# Nanobody substitutions against a DUF1476 protein

The target is a DUF1476 domain-containing protein from Pseudomonadota.

Target sequence: MGRLFEDRERAEELLFARSEEARFLAHCNALRKLAAYAGERRGLDMQATETYAETLISLSVEGHRDAELLEQVRADIAARNDTIDASEMTAVFGRCLASAAEEMRATR

Starting nanobody, numbered sequentially along the chain: QVQLVESGGGVVQPGRSLRLSCAASGSIFSIPIMGWYRQAPGKQRELVASIAKSGGNTNYADSVKGRFTISRDNSKNTMYLQMNSLKPEDTAVYYCYALALVPTPSGTLILELYWGQGTQVTVSS

The predicted pose of the binder on its target:
């Protein structure tokens, strides 16, 4: 019982770690896609768009929630005299998440 | 194929310093984020520090703020962790990680996560 319990507990930890890593990667890839969307609307070049993606990812790693990140992206788009409401911003991000998840499955 | 190699671990007395290094090699377009996790015996792996490619976005665990400094040299794809005022609680295996943009066979770029093999840091009197 103890040996089997320890083996089961280790297996559960490994599966949890793999699923958390996959979720983290999908989320980071989605943020990169979100940055690309915002970059196009803001007229950013390729380098500035990648720097923006790094900023969003860094804020996420720092512990900022998606809602806070989406508010920041909306504000940055608005600073260029372009507008997107909160529900549309959420829909865009939902598509980024779906696209990133599909892309990761395809690269397996 | 991407590889991360840590170095700089060792055994030191409390209050001393160590500097860890992590070098990334392989087919890499860029490395947006690099960082360090640590794992003490019987504990879960925890974030220590991370740093963006630009160097301006750094993150530290509360337990190491003011004592540890993360930096990176993008020309060598290498990052460093300066660990000052080490405490017995810092004893762990330190793992570097990299969130790297790598080319897919189709030529597009995707973020992937890579881990080093780990380097032991032991702080004991």
């Amino acid at each position: 019982m103890g040996r089997l319990f320890e083996d089961r507990e280790r297996a559960e930890e490994l599966l949890f770690a793999r699923s958390e890593e996959a979720r983290f990667l999908a989320h980071c890839n989605a943020l990169r896609k979100l940055a690309a969307y915002a970059g196009e609307r803001r007229g950013l070049d390729m380098q500035a768009t990648e720097t923006y993606a790094e900023t969003l990812i860094s804020l996420s790693v720092e512990g900022h929630r998606d809602a806070e990140l989406l508010e920041q992206v909306r504000a940055d788009i608005a600073a260029r005299n372009d507008t997107i409401d909160a529900s549309e911003m959420t829909a865009v991000f939902g598509r980024c998440l779906a696209s990133a998840a599909e892309e990761m499955r395809a690269t397996r | 194929q991407v590889q991360l190699v840590e170095s700089g671990g060792g055994v030191v007395q409390p209050g001393r310093s160590l500097r860890l290094s992590c070098a990334a090699s392989g087919s890499i377009f860029s490395i947006p984020i690099m960082g360090w996790y640590r794992q003490a015996p019987g504990k879960q792996r925890e974030l220590v520090a991370s740093i963006a490619k630009s160097g301006g976005n750094t993150n530290y665990a509360d337990s190491v703020k003011g004592r540890f400094t993360i930096s990176r040299d993008n020309s060598k794809n290498t990052m460093y962790l300066q660990m000052n005022s080490l405490k017995p609680e810092d004893t762990a295996v330190y793992y570097c990680y990299a969130l790297a943009l790598v080319p897919t066979p189709s030529g597009t770029l995707i973020l992937e996560l890579y881990w080093g093999q780990g380097t032991q840091v032991t702080v004991s009197s």

All structures and binding effects here are computed predictions, not measurements.

Variant 1. I33L+A52S+T58I alters the starting nanobody, the first parent. In CDR1, Ile33 rests against target Ile57 and Ser58; in CDR2, Ala52 grazes target Ser58 and Thr58 has no lasting contact. The combination compromises predicted affinity. Leu33 touches target Val61 instead, and contacts in distant CDR3 loosen, although no single substitution can be blamed yet.

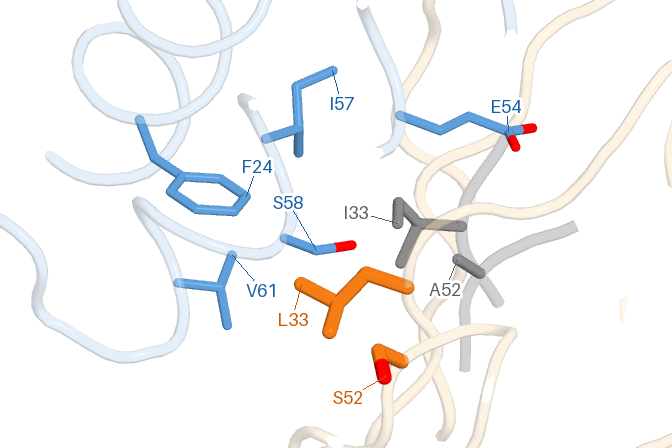
I33L and A52S near target Ile57, Ser58 and Val61, with old side chains gray, new ones orange and target residues blue. Here and below, any dashes link polar atoms that lie close in one sampled model; the text follows the consensus of the predictions, so the two can differ.

Variant 2. L111D replaces a CDR3 leucine that lies against target Cys28, Asn29 and Arg32 and hydrogen-bonds to Asn29 through its backbone. The modelled interface binds worse. Asp111 forms a salt bridge with Arg32 but loses Cys28 and Asn29, and neighboring contacts fall away. Charge pairing apparently cannot repay the lost nonpolar packing.

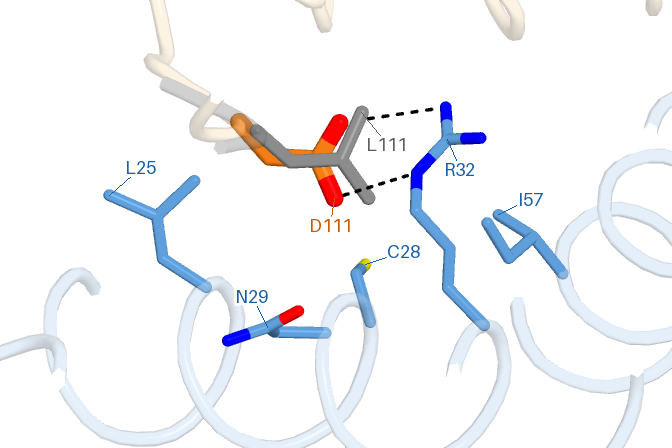
L111D beside target Cys28, Asn29 and Arg32.

Variant 3. N59L+L99M+L101F changes CDR2's Asn59, which meets target Glu62, and two CDR3 leucines: Leu99 against target Phe24 and Cys28, and Leu101 against target Arg32. The predicted interaction suffers badly. The nanobody cannot be placed reliably, so contacts offer no explanation.

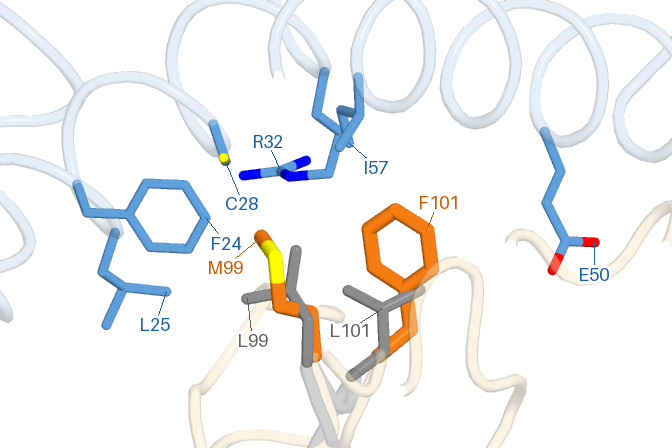
L99M and L101F near target Phe24, Cys28 and Arg32.

Variant 4. T108K replaces a CDR3 threonine that only brushes target Glu103. Predicted affinity comes out about even, and the parent stays. Lys108 forms a salt bridge with Glu103 while the nanobody's Ile110 loses touch with that glutamate, so gain and loss may cancel.

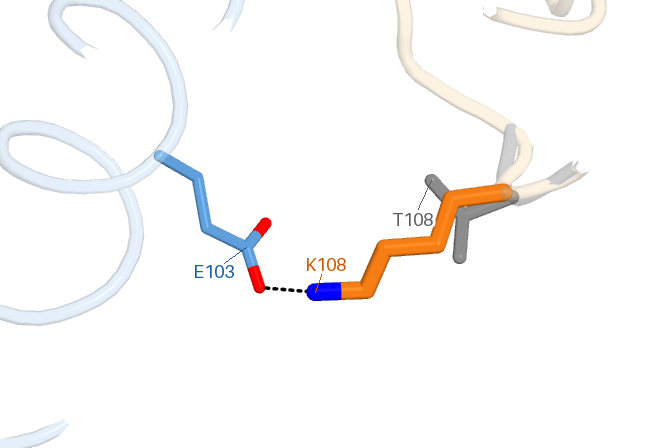
T108K beside target Glu103.

Variant 5. L101K+T108P+L111D alters CDR3 where Leu101 meets target Arg32, Thr108 skims target Glu103, and Leu111 covers target Cys28, Asn29 and Arg32. These mutations severely compromise predicted affinity. No trustworthy binding geometry emerges. L111D is already unfavorable alone, and a lysine near Arg32 might add repulsion.

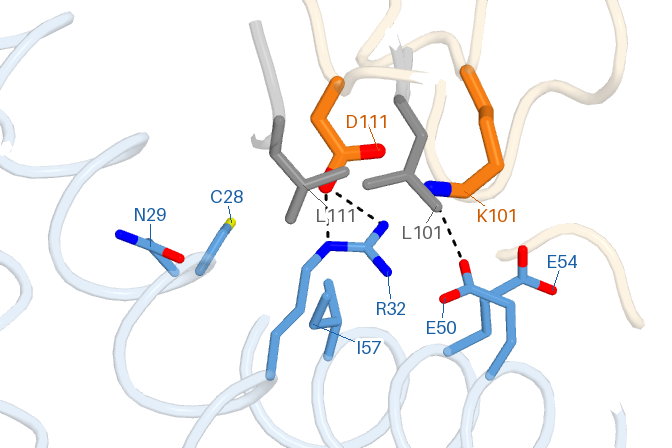
L111D and L101K near target Cys28, Asn29 and Arg32.

Variant 6. L99V shortens the side chain touching target Phe24 and Cys28. The interface is predicted to bind worse. Val99 keeps Phe24 but loses Cys28, suggesting that leucine's extra reach matters.

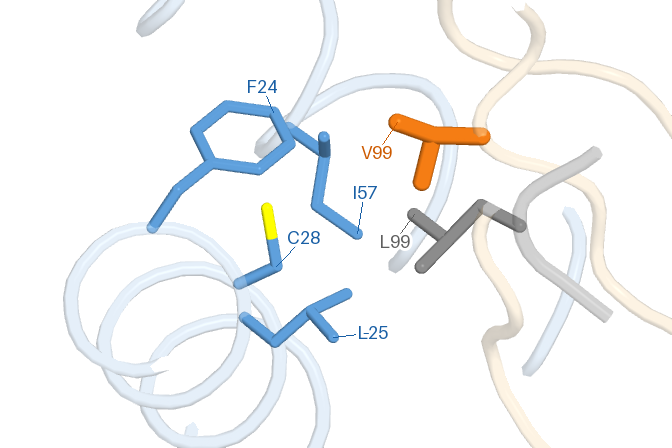
L99V beside target Phe24 and Cys28.

Variant 7. I33W+S50A+E112D changes Ile33, against target Ile57 and Ser58, and two marginal contacts: Ser50 near target Val61, and Glu112 near target Leu25 and Thr107. The predicted interaction is essentially unaffected, and the parent stays. Trp33 hydrogen-bonds to target Ser58 and reaches Val61 and Glu62, but the nanobody repositions and its Asn57 and Asn59 lose their contacts, perhaps offsetting the gain.

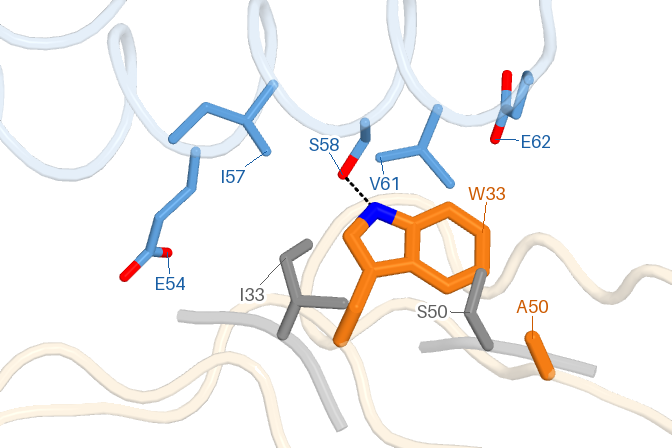
I33W and S50A near target Ser58, Val61 and Glu62.

Variant 8. K53R replaces a CDR2 lysine lying against target Glu54. Predicted affinity comes out ahead, making this the new parent. Arg53 adds a salt bridge to Glu54, plausibly helped by its broad guanidinium group, and framework Trp115 gains a hydrogen bond to target Glu21.

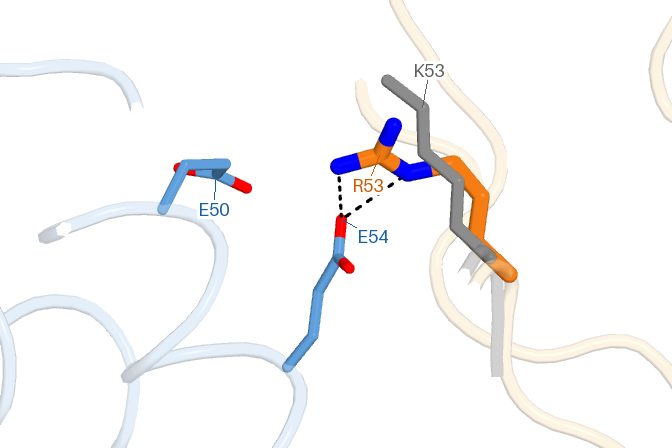
K53R near target Glu50 and Glu54.

Variant 9. L113Y changes a CDR3 leucine nestled against target Glu21, Phe24 and Leu25. The mutation sharply compromises predicted affinity. Tyr113 loses Phe24, and the nanobody settles differently, rearranging its CDR1 and CDR2 contacts. The ring is probably too bulky for this spot.

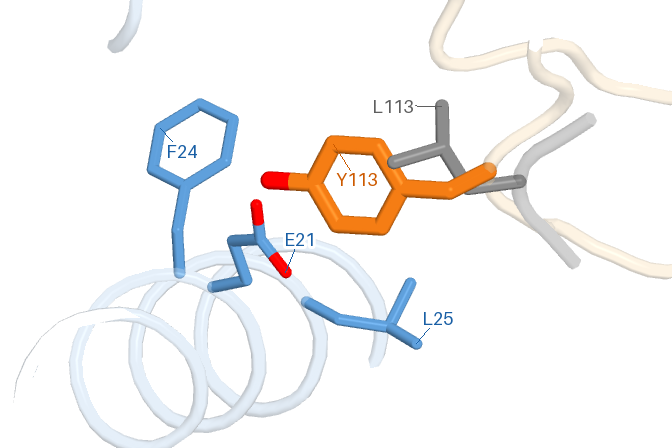
L113Y beside target Glu21, Phe24 and Leu25.

Variant 10. A52L+L99P+L113T changes Ala52, at the edge of target Ser58; Leu99, against target Cys28; and Leu113, against target Glu21, Phe24 and Leu25. The modelled interface binds far worse. Its geometry is too uncertain to interpret, though removing both leucines plausibly strips away useful nonpolar surface.

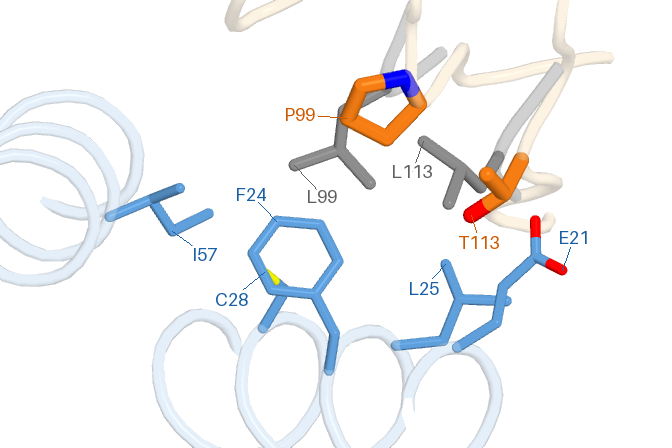
L113T and L99P overlaid on the parent's pose, near target Glu21, Phe24, Leu25 and Cys28.

Variant 11. I33L+R53K+T58I alters Ile33, against target Ile57 and Ser58; Arg53, paired with target Glu54; and Thr58, just touching target Glu62. The predicted interaction suffers greatly. The nanobody moves, Leu33 again meets only target Val61, and Lys53 lacks the salt bridge. Either loss could contribute.

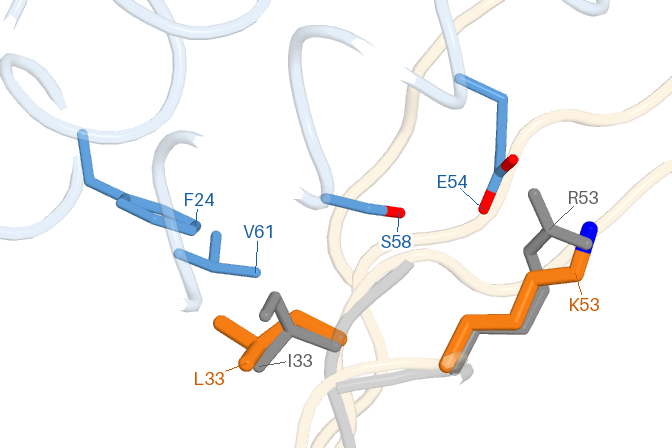
I33L and R53K near target Glu54, Ser58 and Val61, with the parent overlaid on the new pose.

Variant 12. N57S+I110V+L111I changes Asn57, against target Ser58; Ile110, against target Glu103 and Met104; and Leu111, against target Cys28, Asn29 and Arg32. Predicted affinity comes out far behind. Ser57 hydrogen-bonds to target Glu62, but Val110 makes only glancing contacts, and Ile111 holds Asn29 by its backbone alone. Even conservative swaps seem able to loosen CDR3's fit.

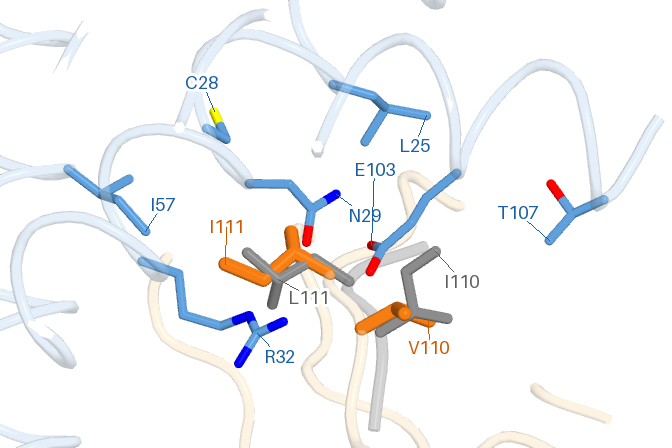
L111I and I110V near target Cys28, Asn29, Arg32 and Glu103.

Variant 13. I33L alone replaces the isoleucine touching target Ile57 and Ser58. The mutation strongly compromises predicted affinity. Leu33 exchanges both partners for target Val61. Leucine and isoleucine are the same size, so the different branching is the likely cause, and it may account for much of the loss in variants 1 and 11.

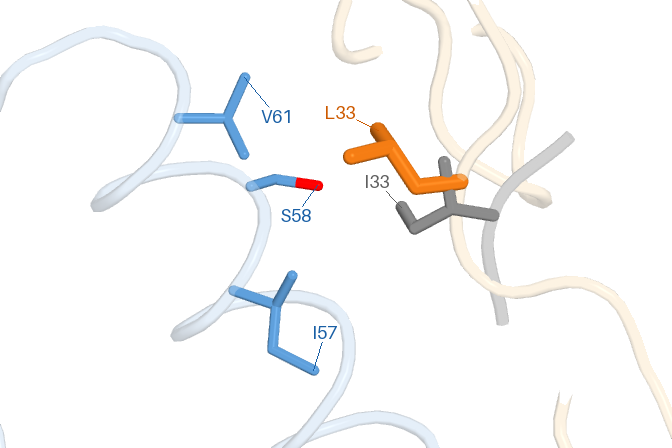
I33L beside target Ile57, Ser58 and Val61.

Variant 14. F29S+R53K+L109E changes CDR1's Phe29, which has no persistent target contact; Arg53, paired with target Glu54; and CDR3's Leu109, whose backbone hydrogen-bonds to target Arg32. The interface is predicted to bind better, and this becomes the parent. Ser29 stays uninvolved, Lys53 keeps the salt bridge this time, and Glu109 adds one to Arg32 while retaining the backbone bond. Unlike Asp111, this acid sacrifices no packing, making it the likeliest contributor, though it is not tested alone.

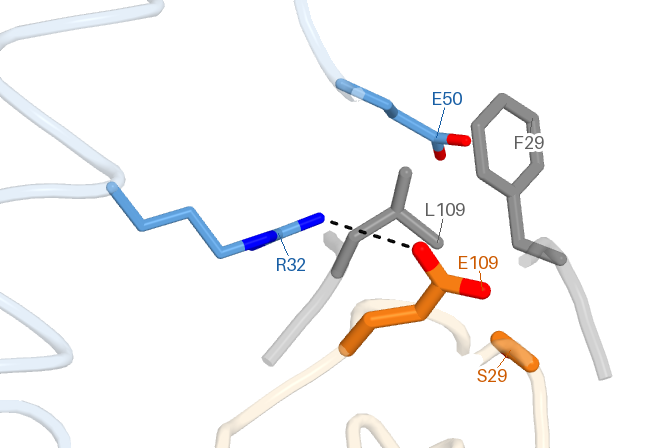
L109E and F29S, with target Arg32 and Glu50.

Variant 15. N57Y+L101Y+L111K changes Asn57, now lightly touching target Ser58 and Glu62; Leu101, against target Arg32; and Leu111, against target Cys28, Asn29 and Arg32. The predicted interaction suffers severely. No dependable placement is found, leaving the cause open, although Lys111 would put positive charge beside Arg32.

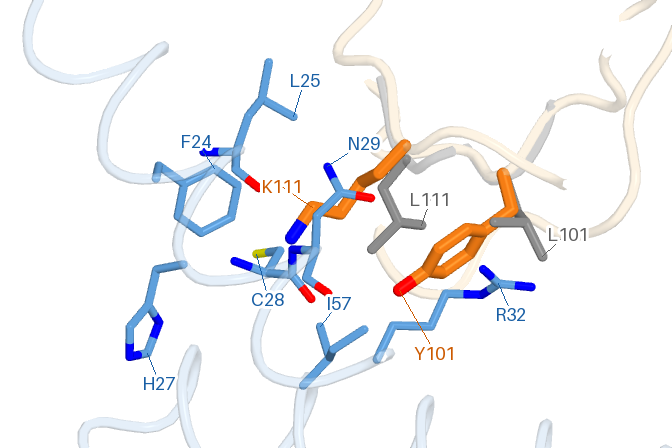
L111K and L101Y overlaid on the parent's pose, near target Cys28, Asn29 and Arg32.

Variant 16. K53R now replaces a lysine that already forms a salt bridge with target Glu54. Predicted affinity comes out about even, so Lys53 stays. Arg53 makes the same contacts, suggesting that the bridge matters more than which basic residue supplies it.

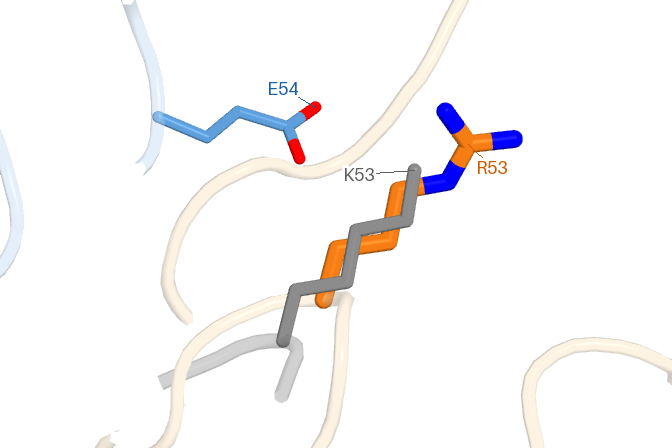
K53R beside target Glu54.

Variant 17. S29F+N57H+T108G changes Ser29, which has no stable target contact; Asn57, skirting target Ser58 and Glu62; and Thr108, grazing target Glu103. The combination boosts predicted affinity and becomes the parent. His57 lies against Ser58 and Glu62 and hydrogen-bonds to the latter, while Phe29 and Gly108 do not engage the target. The histidine ring is the plausible source of the gain, although glycine could also help by relaxing the loop.

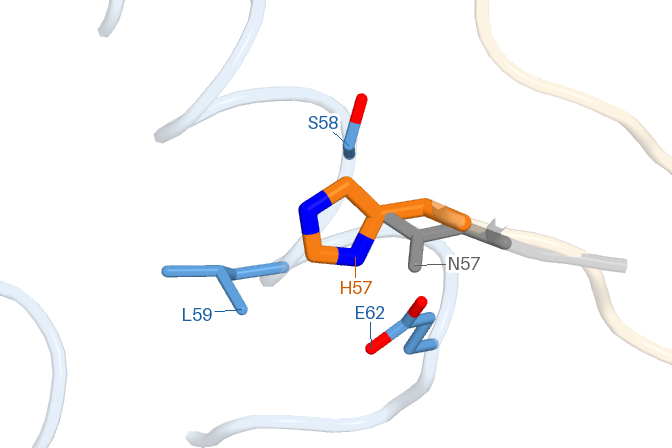
N57H beside target Ser58, Leu59 and Glu62.

Variant 18. L99F enlarges the side chain touching target Cys28. The modelled interface binds far worse. Phe99 keeps Cys28 and reaches target Leu15, Phe24, Leu25 and Val61, but the nanobody is displaced, and its Ile33, His57 and Leu111 each lose packing. The ring probably forces a poorer overall fit despite its added contacts.

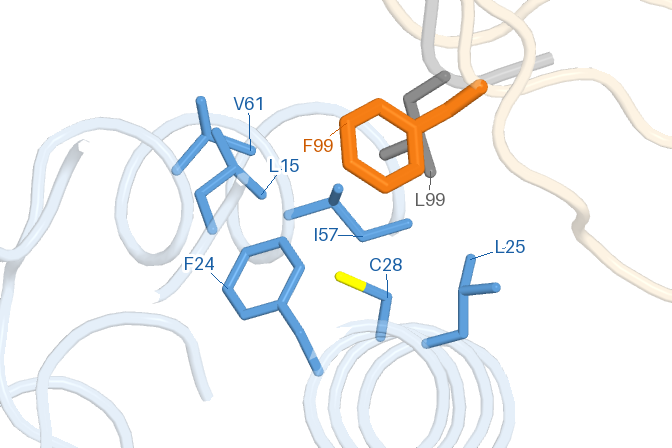
L99F among target Leu15, Phe24, Leu25, Cys28 and Val61.

The best design overall is variant 17, which differs from the start by N57H+T108G+L109E. Its interface is modelled with confidence, and it is predicted to bind far better than the starting nanobody.

Final sequence: QVQLVESGGGVVQPGRSLRLSCAASGSIFSIPIMGWYRQAPGKQRELVASIAKSGGHTNYADSVKGRFTISRDNSKNTMYLQMNSLKPEDTAVYYCYALALVPTPSGGEILELYWGQGTQVTVSS

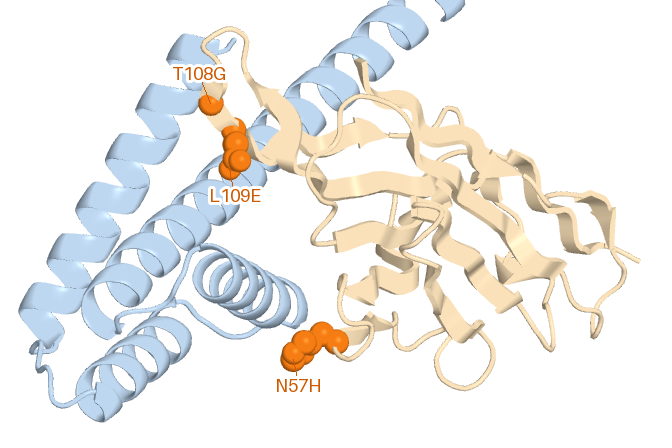
The final complex, with the target pale blue, the nanobody pale orange and side chains that differ from the start as orange spheres.

Against this largely helical surface, the predictions favor a closely fitted aliphatic core. In CDR3, that means Leu99 against target Cys28, Leu111 against target Cys28, Asn29 and Arg32, and Leu113 against target Glu21 and Leu25. Leu101 by target Arg32 and Ile110 by target Glu103, Met104 and Thr107 also appear worth keeping, though they are changed only in combinations. In CDR1, Ile33 maintains a contact with target Ser58 that leucine loses.

Around this core, the predictions favor complementary polar groups: lysine or arginine at nanobody position 53 for target Glu54, histidine at 57 for target Ser58 and Glu62, and glutamate at 109 for target Arg32, despite the like charge of nearby target Glu50. The nanobody's Glu112 also pairs with target Arg108, and its Trp115 hydrogen-bonds to target Glu21.

The predictions disfavor leucine at nanobody position 33, valine or phenylalanine at 99, charge at 111 and tyrosine at 113. New salt bridges and hydrogen bonds appear to help most when they leave the existing packing intact.